An acidic protein surface with a few exposed hydrophobic side chains poses a double problem: a binder has to cover the greasy parts while finding partners for the carboxylates beside them. The target here was such a case, a bacterial CpXC domain-containing protein, and the binder was a nanobody. Every structure, gain, loss and tie below was computed rather than measured.

Target: MPKMKCRCGDVLSYGEIPCPIEHLFISDTDFDKFVGKIEAENLYSTMKSFLKCPNCNRLWIFWNGFEEEPTEYIQAQ

Starting nanobody: QVQLVESGGGLVQAGGSLRLACIASGRVSDLSIMAWFRQAPGKEREFVAAIRLAKDRTYYGESVKGRFTISRDNAKNTVYLQMNRLKPEDTAVYFCAAERKGLPRSLKEEAFAFWGQGTQVTVSS

The predicted pose of the binder on its target:
């Protein structure tokens, strides 16, 4: 699914490589399984993605891959 | 060295379906992305669909999104393009292409090091 609509109304496009609004992350325990030199594609295979909305700064975290709905996060204040 | 061989092209009426296959041989463990491009007569080669092999993440060109599906069977080193609801505008030579690991990732054709010979798809109205 290469697009989604943010709650602020902006359309988030993530069907590009590289994707400007997509960020990759990994848990500390998963990262600890790597030692020494590693191939970037092996690291990529374990990582999760989130999108940062460039208009409103919401984070949309795909905890369970792009096949499932992401979780919306906003700054609390 | 990687060789890519396409099959499954042919003539089909508008609204019909075709399934293309691309079989990769050689050092296939060196590949990061496999993709389909197409070229209609007199036009530039156009990105159609790609699959990033690490997690089978798929990417689609705007003109085919919702109609085409890329998939793979890694036991056979084969990538498929299922083409549904075909239109005359889909008439083109379809090329399988692959990108090497260790290079900047891209969906631009210049990033793809390996190319098949192409298979003709013709959609009649």
């Amino acid at each position: 699914m290469p697009k989604m609509k943010c709650r602020c109304g902006d359309v988030l496009s993530y069907g590009e490589i590289p994707c400007p609004i997509e960020h990759l992350f990994i848990s500390d325990t998963d990262f600890d399984k790597f030692v020494g030199k590693i191939e970037a594609e092996n690291l990529y295979s374990t990582m999760k993605s989130f999108l940062k909305c460039p208009n409103c700064n919401r984070l949309w975290i795909f905890w369970n891959g792009f096949e499932e709905e992401p979780t919306e996060y906003i700054q609390a204040q | 060295q990687v060789q890519l061989v396409e099959s499954g092209g042919g003539l089909v009426q508008a609204g019909g379906s075709l399934r293309l296959a691309c079989i990769a041989s050689g050092r296939v463990s060196d590949l990061s992305i496999m993709a389909w491009f197409r070229q209609a007569p007199g036009k530039e080669r156009e990105f159609v669909a790609a699959i990033r092999l690490a997690k089978d993440r798929t990417y689609y060109g705007e003109s085919v999104k919702g109609r085409f599906t890329i998939s793979r069977d890694n036991a056979k080193n084969t990538v498929y393009l299922q083409m549904n609801r075909l239109k005359p505008e889909d008439t083109a030579v379809y090329f399988c292409a692959a990108e090497r690991k260790g290079l900047p990732r891209s969906l631009k054709e210049e990033a793809f090091a390996f190319w098949g010979q192409g298979t003709q798809v013709t959609v009649s109205s």

Numbering runs sequentially along each chain, without an antibody scheme. Each step made swaps in the working design, the best nanobody so far, and was compared with it.

## Step 1: Positions 52, 57 and 59

The swaps p.Arg52Tyr/p.Arg57Tyr/p.Tyr59Asn all fell in CDR2. Arg52 had salt-bridged the target's Glu41 and rested on Tyr44; Arg57 had engaged its Glu22, Phe66 and Tyr14 backbone; Tyr59 had covered its Gly15 and Ile17. Predicted affinity fell sharply, and no reliable pose emerged. Losing two salt bridges plausibly hurt, though no swap could be singled out.

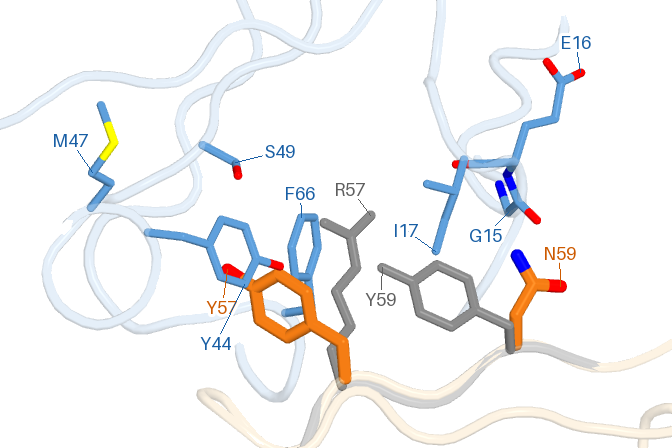
p.Arg57Tyr/p.Tyr59Asn laid onto the earlier pose near the target's Gly15, Ile17 and Phe66, with old side chains gray, new ones orange and target residues blue. These views use one predicted model apiece and draw its polar contacts as dashes; some don't hold up in repeat predictions, and the text doesn't count them.

## Step 2: Positions 33, 55 and 106

In p.Ile33Val/p.Lys55Leu/p.Ser106Asp, Ile33 (CDR1) and Ser106 (CDR3) had only grazed the target's Ile17. Lys55 (CDR2) had lain against its Tyr44 and Ser45 and hydrogen-bonded to the Met47 backbone. The modelled grip loosened greatly, leaving the pose uncertain. Leucine's side chain cannot donate that bond, one possible cause among several.

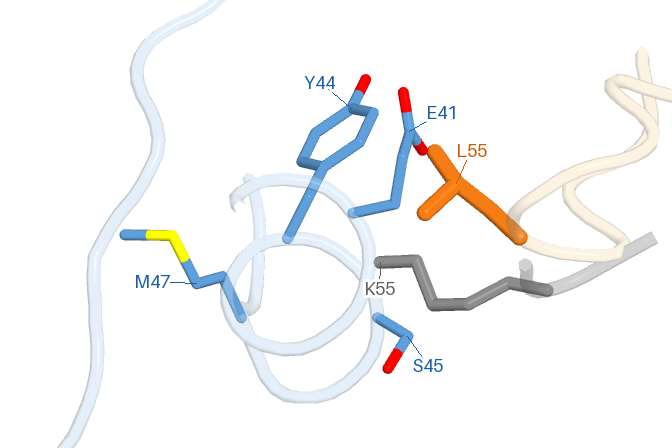
p.Lys55Leu beside the target's Tyr44, Ser45 and Met47.

## Step 3: Positions 32, 54 and 55

Before p.Ser32Lys/p.Ala54Leu/p.Lys55Asn, Ser32 (CDR1) had touched the target's Glu41, while Ala54 and Lys55 shared its helical Tyr44 and Ser45. The combination was predicted to be very unfavorable, with no dependable placement. Crowding at 54 or shorter reach at 55 could have contributed.

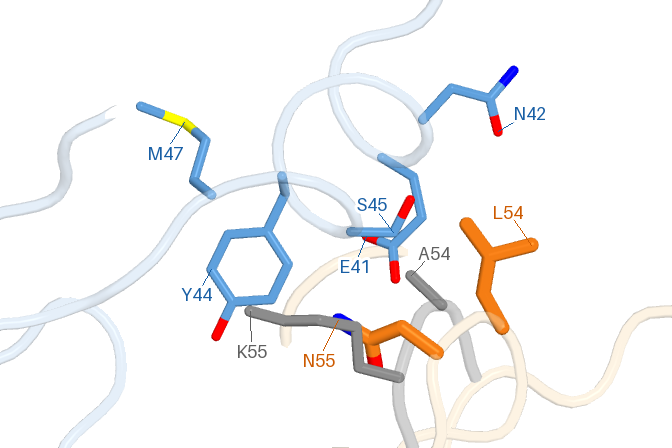
p.Ala54Leu/p.Lys55Asn by the target's Tyr44, Ser45 and Met47.

## Step 4: Position 33

Alone, p.Ile33Thr replaced a side chain that just brushed the target's Ile17. Computed binding was weaker than the working design's, and the pose became doubtful. So faint a contact hardly explains this; isoleucine may support the nanobody's own loops.

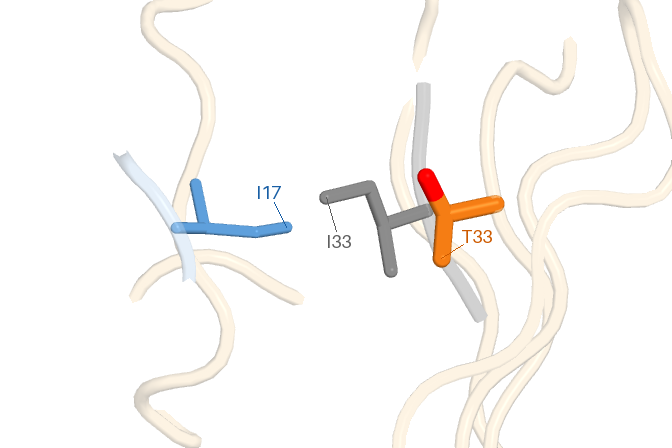
p.Ile33Thr near the target's Ile17.

## Step 5: Positions 33, 52 and 105

With p.Ile33Val/p.Arg52Leu/p.Arg105Ser, the changes reached two neighbors of the target's Ile17, Ile33 and CDR3's Arg105, along with Arg52, the partner of its Glu41. Predicted affinity dropped steeply, and the complex could not be modelled with confidence. Removing two positive charges facing an acidic surface was a plausible cause.

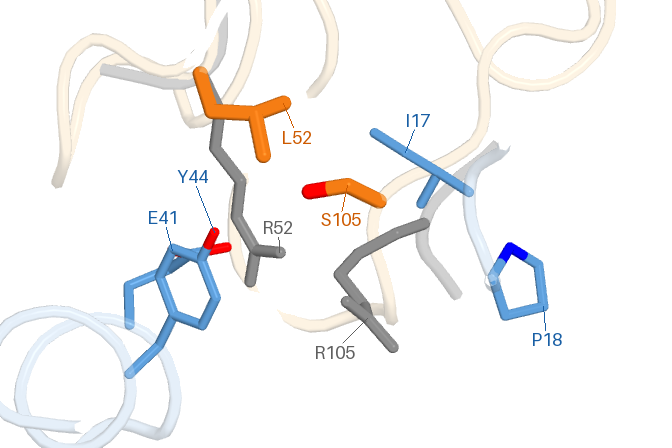
p.Arg52Leu/p.Arg105Ser laid onto the earlier pose by the target's Ile17, Glu41 and Tyr44.

## Step 6: Positions 105 and 109

The pair p.Arg105Lys/p.Glu109Pro altered CDR3, where Arg105 had leaned on the target's Ile17 and Glu109 had no lasting contact. The modelled grip improved, and both swaps entered the working design. Lys105 only skimmed the target's Ile17, Pro18 and Glu41, and Pro109 stayed clear, so contacts did not explain the gain. Stiffening the loop or shedding a negative charge might have helped.

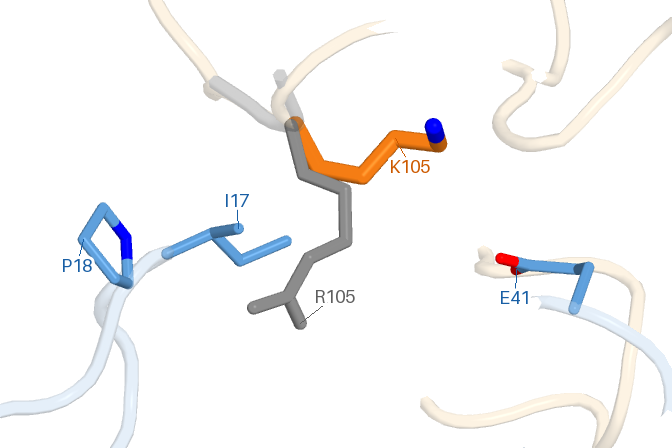
p.Arg105Lys near the target's Ile17, Pro18 and Glu41.

## Step 7: Position 54

Next, p.Ala54Leu was tested alone, enlarging a methyl group that sat against the target's Tyr44 and Ser45. It was strongly unfavorable for predicted binding, with no convincing pose. The target's helix probably left too little room, which would also fit step 3.

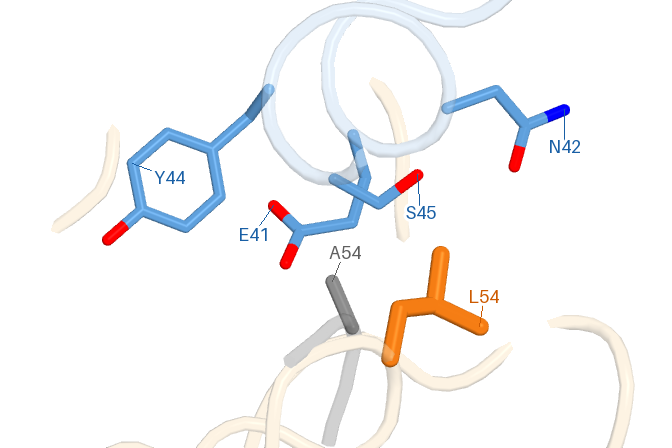
p.Ala54Leu against the target's Tyr44 and Ser45.

## Step 8: Position 52

The single swap p.Arg52Tyr replaced the arginine that paired with the target's Glu41 and lay on Tyr44. Expected binding was far weaker than the working design's, and no pose was trustworthy. A neutral ring cannot form a salt bridge, suggesting that this pairing anchored the interface.

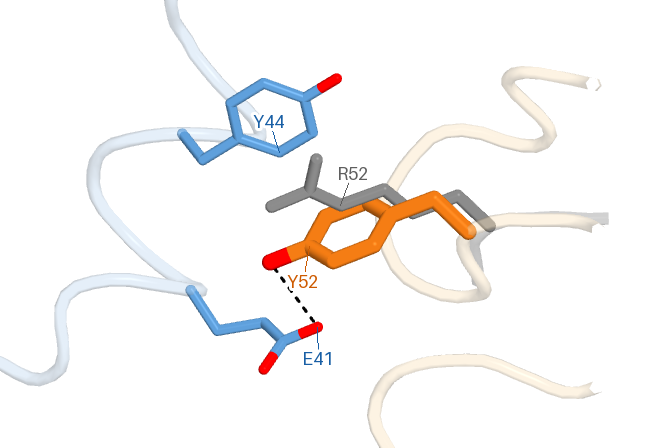
p.Arg52Tyr beside the target's Glu41 and Tyr44.

## Step 9: Positions 28, 52 and 56

In p.Val28Thr/p.Arg52Tyr/p.Asp56Gly, Arg52 was exchanged along with Val28 (CDR1) and Asp56 (CDR2), neither of which touched the target consistently. Computed affinity plunged, again without a reliable pose. The added swaps evidently could not offset the tyrosine.

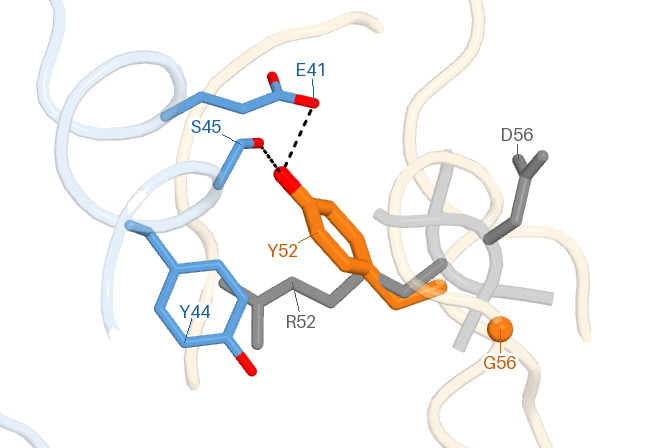
p.Arg52Tyr/p.Asp56Gly near the target's Glu41, Tyr44 and Ser45.

## Step 10: Position 107

The swap p.Leu107Ile moved a branch point in a CDR3 side chain resting on the target's Ile17. The predicted grip tightened, and the swap was kept. Ile107 held the same contact, while elsewhere Lys55 gained a hydrogen bond to the target's Tyr44 backbone, Arg57 settled against its Tyr14, and framework Tyr60 met its Pro2. The new shape may have seated the whole nanobody better.

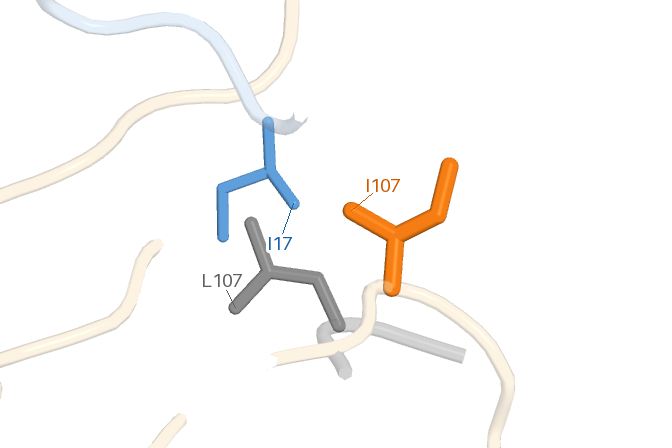
p.Leu107Ile by the target's Ile17, with the old binder laid onto the new pose.

## Step 11: Positions 58 and 103

Before p.Thr58Leu/p.Leu103Val, Thr58 (CDR2) had grazed the target's Pro2 and Gly15, and Leu103 (CDR3) had no steady partner. The pair was markedly unfavorable in the prediction. Both new residues made only glancing contacts. Tyr59, Lys101 and Lys105 lost their packing on the target's Gly15, Glu41 and Ile17 respectively, and Asp56 approached its like-charged Glu67, suggesting a shifted fit.

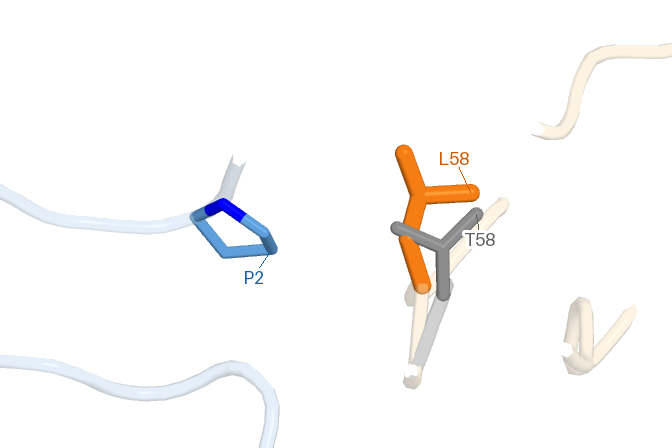
p.Thr58Leu near the target's Pro2.

## Step 12: Positions 58 and 101

The variant p.Thr58Leu/p.Lys101Arg combined the same swap at 58 with one at CDR3's Lys101, which had touched the target's Glu41. Its modelled binding was weaker than the working design's. Arg101 found no steady partner, and although framework Lys65 reached the target's Glu16, the Tyr59 and Lys105 losses and the Asp56 repulsion recurred. That repetition cast suspicion on Leu58 without isolating it.

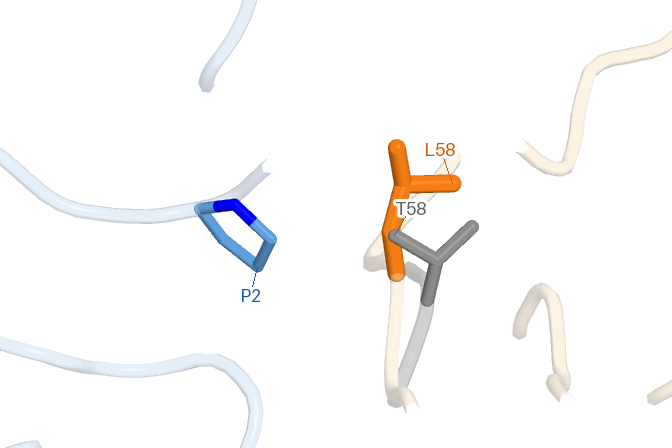
p.Thr58Leu beside the target's Pro2.

## Step 13: Positions 58 and 107

In p.Thr58Trp/p.Ile107Thr, Thr58 had lightly touched the target's Pro2 and Gly15, and Ile107 had covered its Ile17. Predicted affinity fell heavily, and the pose was unresolved. Bulk at 58 or polarity against the hydrophobic Ile17 could each have been responsible.

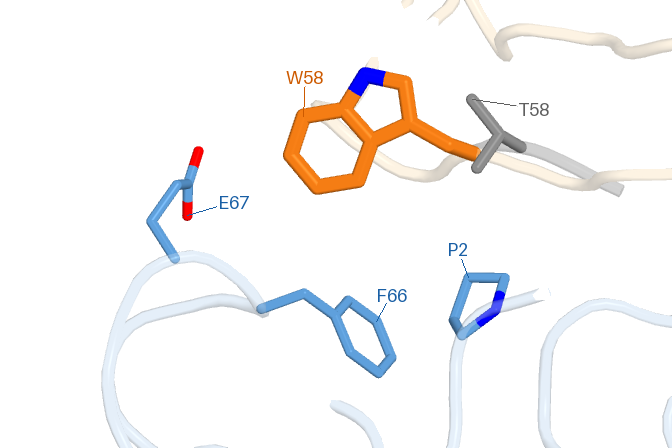
p.Thr58Trp among the target's Pro2, Phe66 and Glu67.

## Step 14: Positions 52, 59 and 102

The swaps p.Arg52Lys/p.Tyr59Phe/p.Gly102Thr changed the partner of the target's Glu41, the ring over its Gly15 and Ile17, and a CDR3 glycine whose backbone hydrogen-bonded to its Glu39. The computed grip became far looser, with no credible pose. Lysine may have lacked arginine's reach and flat bonding group, but the lost hydroxyl or glycine flexibility could also have mattered.

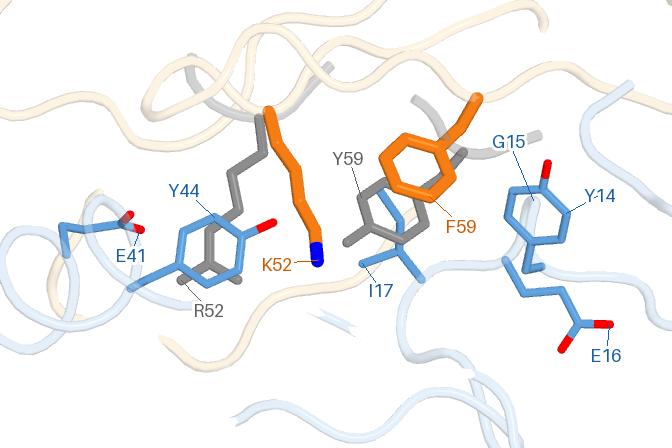
p.Arg52Lys/p.Tyr59Phe by the target's Gly15, Ile17, Glu41 and Tyr44.

## Step 15: Positions 99, 101 and 112

Within CDR3, p.Glu99Leu/p.Lys101Arg/p.Phe112Tyr replaced Lys101, which had rested on the target's Glu41, and two residues without steady contacts. The set was favorable for predicted binding and was carried forward. Arg101 kept that contact, salt-bridged the target's Glu39 and hydrogen-bonded to its Asn42, while Lys65 met its Glu16. Arginine had formed none of these bonds in step 12, so its surroundings probably mattered, perhaps including the removal of Glu99's competing charge.

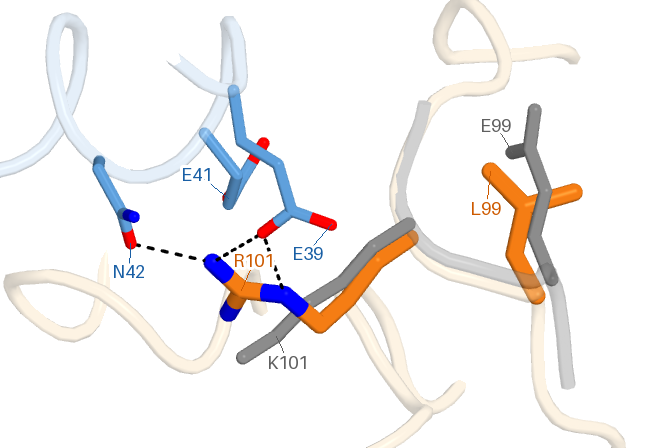
p.Glu99Leu/p.Lys101Arg near the target's Glu39, Glu41 and Asn42.

## Step 16: Position 55

The swap p.Lys55Arg replaced a lysine that lay on the target's Tyr44 and Ser45 and bonded to the Tyr44 and Met47 backbones. Expected binding was about level with the working design's, so lysine stayed. Arginine kept similar contacts and added the target's Lys48, Ser49 and Phe66. Either long, basic side chain seemed to suffice; more contacts did not mean a better prediction.

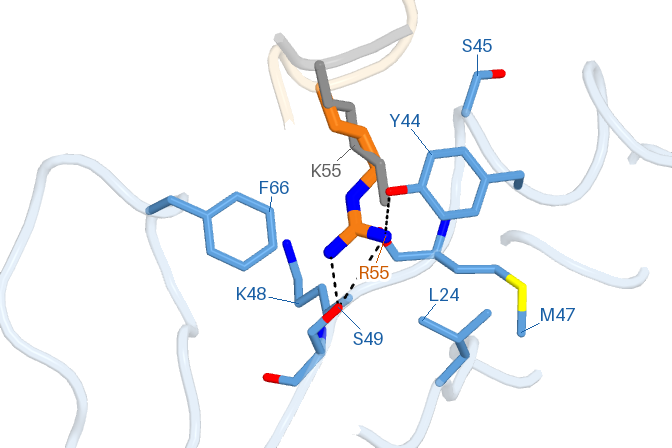
p.Lys55Arg among the target's Tyr44, Met47, Lys48, Ser49 and Phe66.

## What the target wants

The best design came from step 15 and carried p.Glu99Leu/p.Lys101Arg/p.Arg105Lys/p.Leu107Ile/p.Glu109Pro/p.Phe112Tyr, all in CDR3. It was predicted to bind far better than the starting nanobody, with a confidently modelled interface.

Final nanobody: QVQLVESGGGLVQAGGSLRLACIASGRVSDLSIMAWFRQAPGKEREFVAAIRLAKDRTYYGESVKGRFTISRDNAKNTVYLQMNRLKPEDTAVYFCAALRRGLPKSIKPEAYAFWGQGTQVTVSS

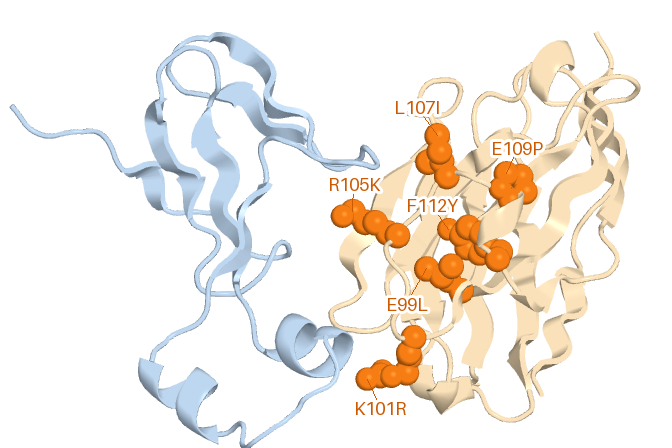
The final complex, with the target pale blue, the binder pale orange and side chains that differ from the start as orange spheres.

The predictions favored basic side chains facing the target's glutamates: Arg52 with Glu41, Arg57 with Glu22, Lys65 with Glu16 and, in the right setting, Arg101 with Glu39. Of these, only Arg52 was tested alone. Against the target's Tyr44 and Ser45, they favored a small residue at binder position 54 and a long hydrogen-bond donor, lysine or arginine, at 55. The target's Ile17 was covered by the binder's Tyr59, Lys105 and Ile107, with isoleucine preferred over leucine at 107.

The predictions argued against replacing the binder's Arg52, enlarging Ala54 or making Ile33 polar and, less certainly, against adding bulk at Thr58.